User: The target is the bacterial TrpR-related protein YerC/YecD, or one domain of it: MRIDQELLEVILSIKNKDELDSFFEELFTQAELSDLSLRWKLLKDLHAGMTQRKIAEKYGISLCKITRGSKVLKKNGSVALKVLDSMN
The starting minibinder has 71 residues: GAAEIAAGFDFLRAAYEKYKNKGPRGREVADLAEIFYNHAKDDEGKHSPDDYEWLMEAIVKETQAMIKAFQ

Backbone model:
């Protein structure tokens, strides 16, 4: 499913970090924001070579979330992988 | 060992077959079993034996929990 394209353009237009954070807080519940942040941390730890076992212990999260993160990084043409590679 | 891993795959396959036709909640169980089966298959040979056994055990445990919640 694609994100609403107008919403995507709005997100791209907000250049102030605090304003963008506020916009996300208006759109999402605290639980949803926490999950979003966790998904990013999970991707970083997987990319760094942390084992799935250690990630499960570190965050106390389901294998379903870890599996999804692993699949994202293994996907051909993964944008998340490209971003993580560039941050090194 | 190998026997425990084979039993895990057998369990996931059986869960998929049992629940795929039991309405929307059954399909959730079946979908999870299929996702986990494929994940374990893709990861074959990419872990220490202990970590791979842990992974399969965790997968089975999580699938069993979802089946219990279905009932």
């Amino acid at each position: 499913m694609r994100i609403d394209q107008e919403l995507l353009e709005v997100i791209l237009s907000i250049k102030n970090k605090d304003e963008l954070d506020s916009f996300f807080e208006e759109l999402f519940t605290q639980a949803e924001l926490s999950d979003l942040s966790l998904r990013w941390k999970l991707l970083k730890d997987l990319h760094a070579g942390m084992t799935q076992r250690k990630i499960a212990e570190k965050y106390g999260i389901s294998l379903c979330k870890i599996t999804r993160g692993s699949k994202v990084l293994k996907k051909n043409g993964s944008v998340a992988l490209k971003v993580l590679d560039s941050m090194n | 060992g190998a026997a425990e891993i084979a039993a895990g795959f057998d369990f996931l396959r059986a869960a998929y077959e049992k629940y795929k036709n039991k309405g929307p909640r059954g399909r959730e169980v079946a979908d999870l079993a299929e996702i986990f089966y494929n994940h374990a298959k893709d990861d074959e040979g990419k872990h220490s034996p202990d970590d791979y056994e842990w992974l399969m055990e965790a997968i089975v445990k999580e699938t069993q929990a979802m089946i219990k919640a279905f009932q």
Where does it sit?

Model: Its second and third helices face a mostly helical site, including the target's Gln52, Arg53, Leu63, Cys64, Thr67 and Lys74. All structures and outcomes here are computed, not measured.

User: The binder's Asp51 forms a salt bridge with target Arg53, and its Ala58 touches target Leu63. Would D51F with A58G, both in helix 3, be worth keeping?

Model: No, predicted binding declines sharply, and no reliable binding pose emerges. Phenylalanine cannot form the salt bridge and glycine tends to loosen helices, so either could be responsible.

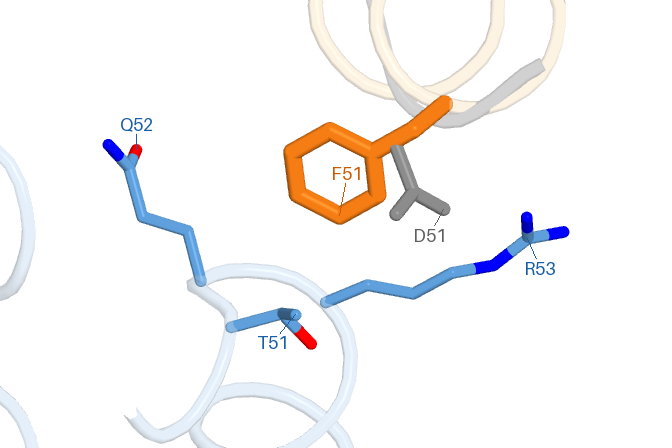
D51F overlaid on the starting pose near target Arg53, with the old side chain gray, the new one orange and target residues blue. Only one of the repeated predictions is pictured each time, with dashes for its possible hydrogen bonds; the discussion ignores those that don't recur across predictions.

User: Binder His39, in helix 2, hydrogen-bonds to target Gln52 and touches Thr67. Binder Trp54, in helix 3, lies against target Gln52, Arg53, Ala56 and Leu63. Does H39K with W54K weaken or strengthen the association?

Model: It greatly weakens the predicted association, leaving the binder's placement uncertain. Both rings are lost, and the added positive charges may be unwelcome near target Arg53.

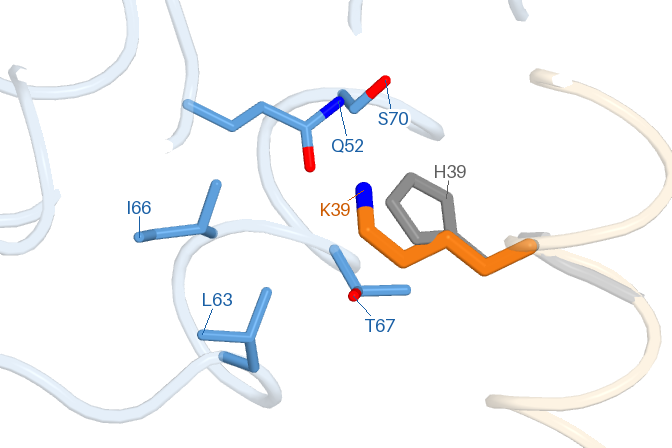
H39K overlaid on the starting pose near target Gln52 and Thr67.

User: Does W54Q alone, replacing that same tryptophan, weaken the interaction?

Model: Yes, severely in the prediction, with no convincing complex. Glutamine probably cannot cover the surface that the broad indole ring does.

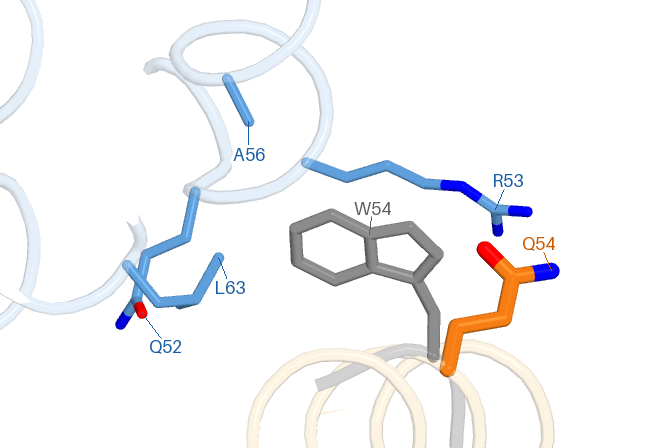
W54Q overlaid on the starting pose near target Gln52, Arg53, Ala56 and Leu63.

User: Would D51Q with W54E, replacing both partners of target Arg53, be worth adopting?

Model: No, modelled binding falls steeply, and the pose is unresolved. Glutamate offers a negative charge nearby, but that apparently cannot make up for losing the aspartate and the ring.

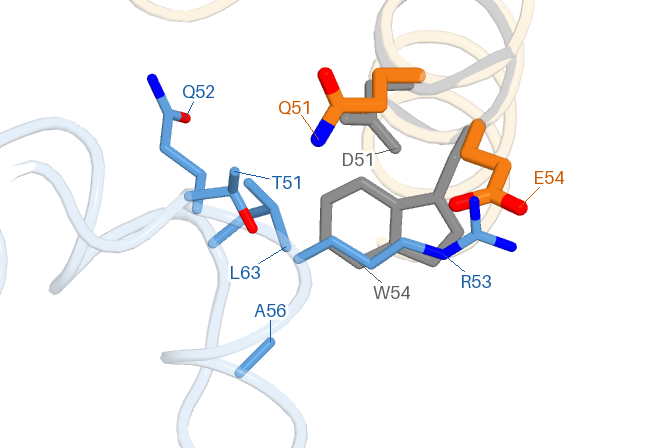
W54E and D51Q overlaid on the starting pose near target Arg53 and Leu63.

User: Binder Asp43, in helix 2, hydrogen-bonds to target Gln52 and pairs with Lys74. Does D43Q with W54Q weaken or strengthen the association?

Model: It is predicted to weaken it greatly, again without a dependable pose. W54Q does that alone, so this mutant says little about Asp43.

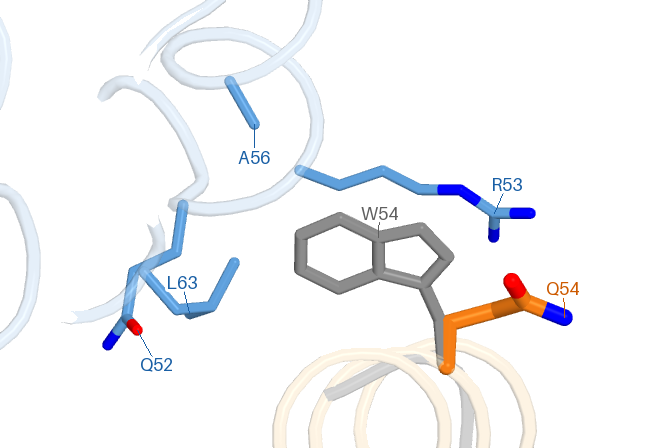
W54Q overlaid on the starting pose beside target Gln52, Arg53 and Leu63.

User: Binder Ile35, in helix 2, only grazes target Thr67. Does I35M weaken the interaction?

Model: No, the predicted interaction tightens. Methionine rests against target Cys64 and Thr67, probably because its longer, flexible chain reaches farther. This mutant becomes the current lead.

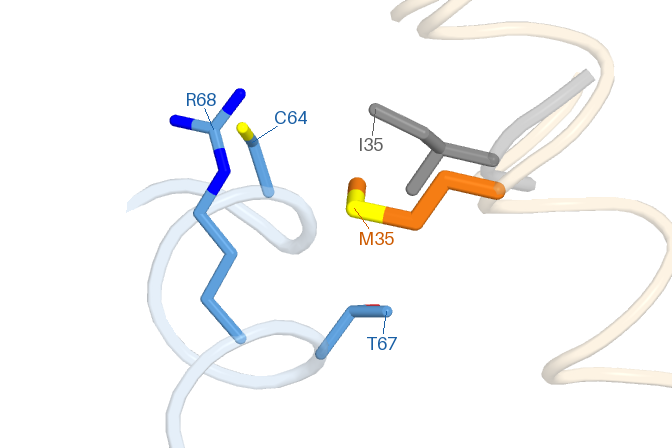
I35M beside target Cys64, Thr67 and Arg68.

User: In binder helix 3, Ala58 touches target Leu63, while Ile59 has no consistent contact. Would adding A58Q and I59A be worthwhile?

Model: Yes, predicted binding improves. Gln58 keeps the contact with target Leu63, Ala59 brushes it, and the binder's loop residue His47 now meets target Gln52. The helix may settle differently, though neither replacement can be credited alone. Both join I35M in the current lead.

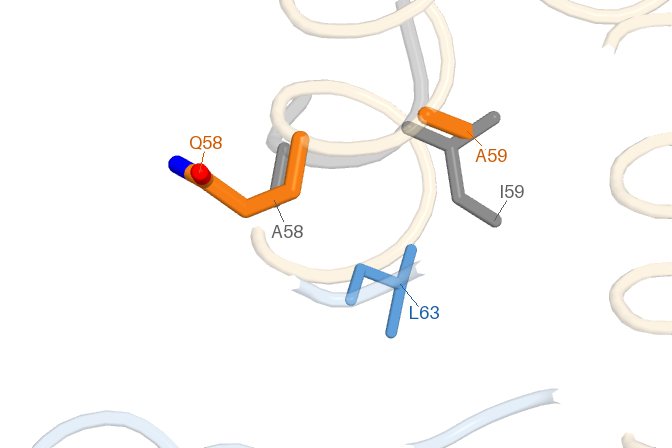
A58Q and I59A beside target Leu63.

User: Does D43Y, replacing the partner of target Gln52 and Lys74, weaken or strengthen the association?

Model: It weakens the modelled association. Tyrosine touches Gln52 but loses the hydrogen bond and salt bridge, and binder His47 loses its contact. Binder Asp42 pairs with target Lys74 instead, apparently without fully compensating.

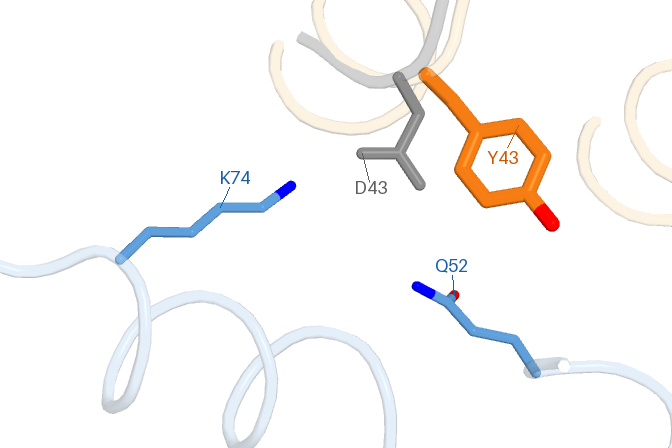
D43Y beside target Gln52 and Lys74.

User: Binder Glu62, in helix 3, lies against target Ser62 and Leu63 and hydrogen-bonds to the backbone of Leu63 and Cys64. Does E62Q weaken the interaction?

Model: Yes, the predicted loss is large. Only the bond to target Cys64 remains at this position, while binder Leu32 and Met35 lose touch with target Cys64 and Lys71, respectively. A carboxylate probably suits the backbone NH groups at the start of this target helix better than a neutral amide does.

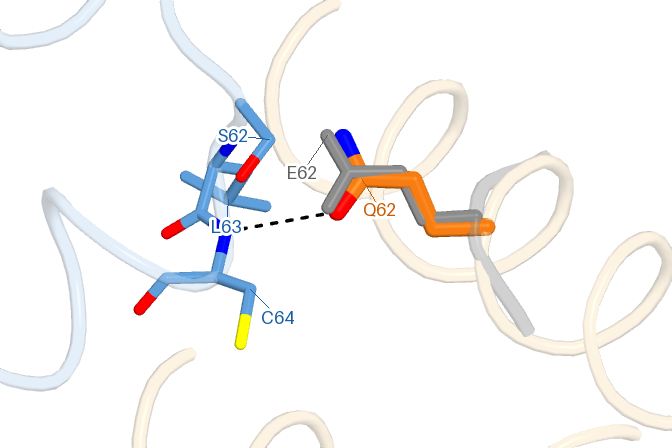
E62Q beside target Ser62, Leu63 and Cys64.

User: In the current lead, Met35 touches target Cys64, Thr67, Arg68 and Lys71, while binder Ala15, in helix 1, makes no lasting contact. Would A15V with M35L be worth keeping?

Model: Not especially; predicted binding barely changes. Val15 stays off the interface, and Leu35 retains target Thr67 and Arg68, which may be enough. The current lead stands.

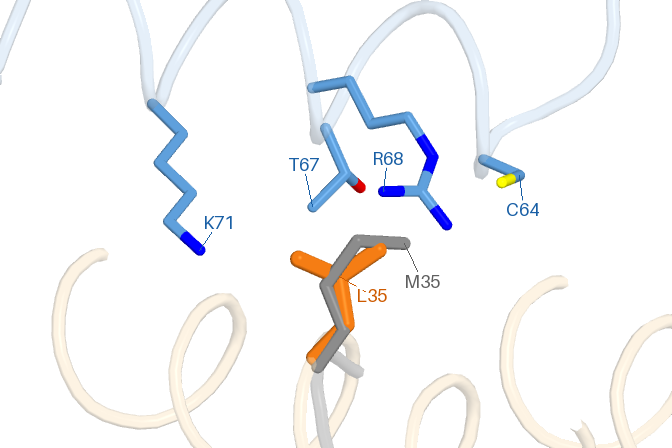
M35L beside target Cys64, Thr67, Arg68 and Lys71.

User: Does E62I, replacing the glutamate that bonds to the target's backbone, weaken or strengthen the association?

Model: It greatly weakens the computed association. Isoleucine touches target Leu63, but binder Leu32 and Met35 lose the same contacts as with E62Q. Nonpolar packing seems a poor substitute for the hydrogen bonds.

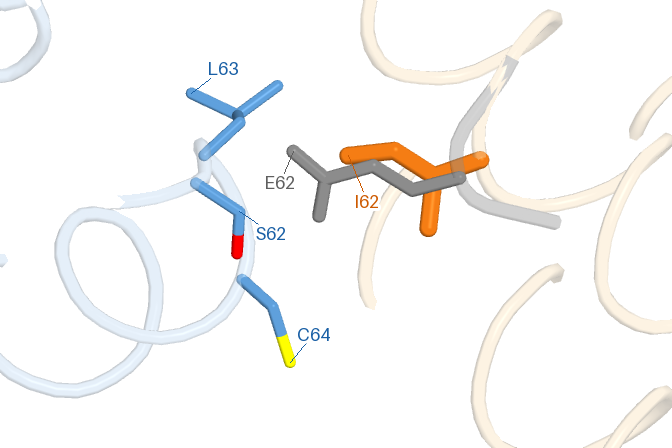
E62I beside target Ser62, Leu63 and Cys64.

User: D51N with E62M changes both that glutamate and the aspartate paired with target Arg53. Does it weaken the interaction?

Model: Yes, predicted binding drops steeply, and the binder has no reliable placement. Both carboxylates are gone, and the other replacements of Glu62 suggest that its loss could explain much of this.

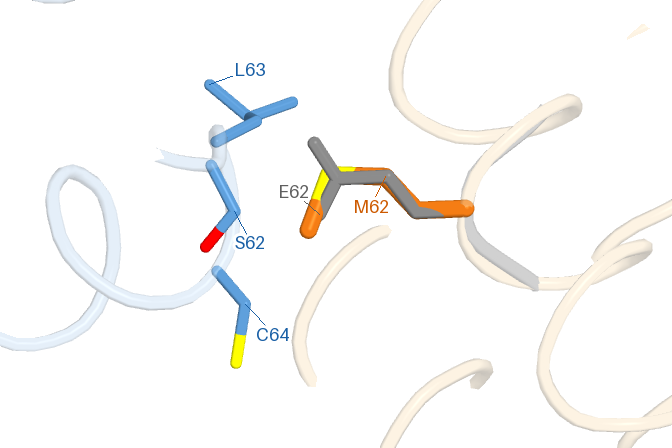
E62M overlaid on the current lead's pose near target Ser62, Leu63 and Cys64.

User: Binder Asp42, in helix 2, skims target Lys74, and binder His47 rests on target Gln52. Would D42S with H47M be worth adopting?

Model: Yes, modelled binding improves. Ser42 hydrogen-bonds to target Lys74, while Met47 only brushes target Gln52. Binder His39 gains a hydrogen bond to target Thr67, and binder Met35 leaves target Lys71. The new bonds may explain the gain, but the two replacements' effects cannot be separated. Both enter the current lead.

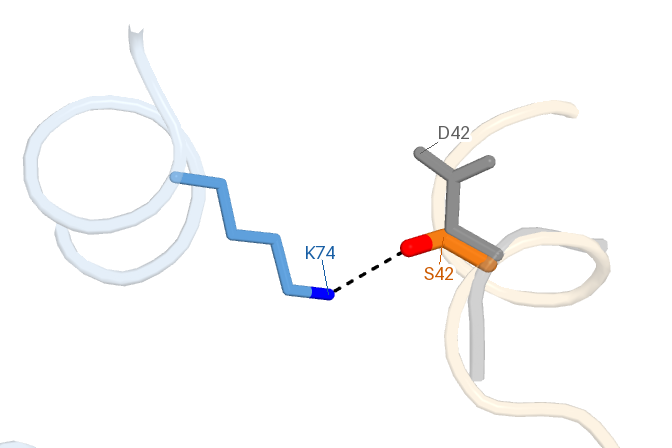
D42S beside target Lys74.

User: Binder Met35 now touches target Cys64, Thr67 and Arg68, with binder Met47 just reaching target Gln52. Does M35F with M47N weaken or strengthen the association?

Model: It weakens the predicted association greatly. Phe35 keeps those contacts and adds target Lys71, while Asn47 has no stable contact. The contacts do not explain so large a loss, and either replacement could be responsible.

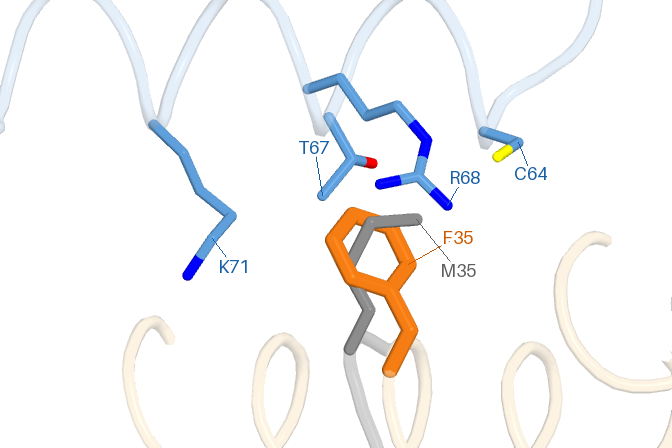
M35F beside target Cys64, Thr67, Arg68 and Lys71.

User: Binder Phe36, in helix 2, sits against target Leu63 and Cys64. Does F36H weaken the interaction?

Model: Yes, by a wide margin in the prediction. Histidine touches the same residues, so the likely cause is its more polar ring lying on a hydrophobic patch.

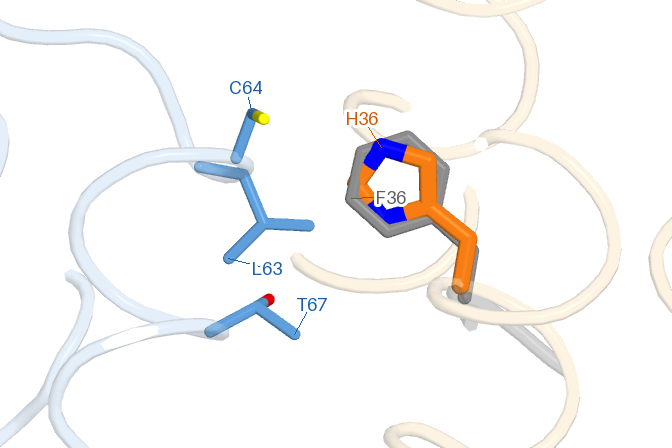
F36H beside target Leu63, Cys64 and Thr67.

User: Would E62K, reversing the charge that faces the backbone of target Leu63 and Cys64, be worth keeping?

Model: No, expected binding declines sharply, with no trustworthy pose. Lysine's charged amine cannot accept hydrogen bonds and probably suits the positive end of a helix poorly.

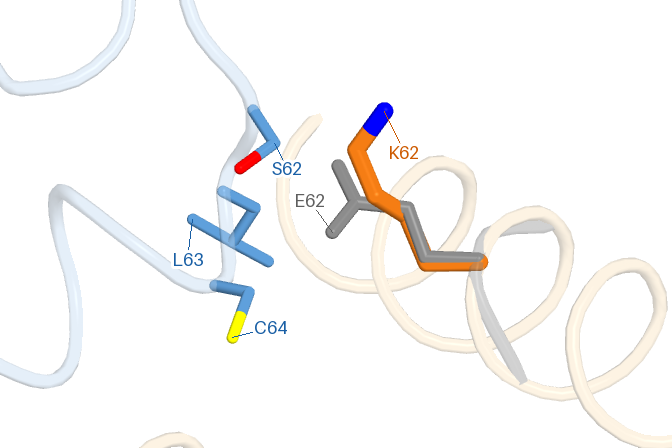
E62K overlaid on the current lead's pose near target Ser62, Leu63 and Cys64.

User: Which design comes out best overall?

Model: The mutant carrying I35M, D42S, H47M, A58Q and I59A, which is predicted to bind far better than the start: GAAEIAAGFDFLRAAYEKYKNKGPRGREVADLAEMFYNHAKSDEGKMSPDDYEWLMEQAVKETQAMIKAFQ

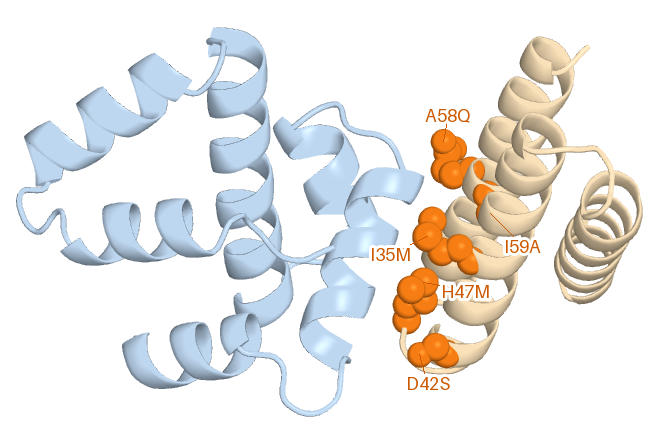
The final complex, with the target pale blue, the binder pale orange and side chains that differ from the start as orange spheres.

User: What does this target want from a binder?

Model: The predictions favor a hydrophobic center, with binder Phe36 on target Leu63 and Cys64, and binder Trp54 across target Gln52, Arg53, Ala56 and Leu63. The binder's Leu32, Leu55 and Gln58 add packing, as does methionine at 35, where leucine may also serve. They strongly favor glutamate at binder position 62 to hydrogen-bond with the target's backbone.

Around that center, the favored design supplies polar partners: Asp51 for target Arg53, Asp43 for target Gln52 and Lys74, His39 for target Gln52 and Thr67, and Ser42 for target Lys74. Of these, only Asp43 is supported by a single replacement.

The predictions argue against trading Phe36 or Trp54 for more polar side chains, putting a bulky ring at binder position 43, or giving up the charge of Glu62, even for glutamine.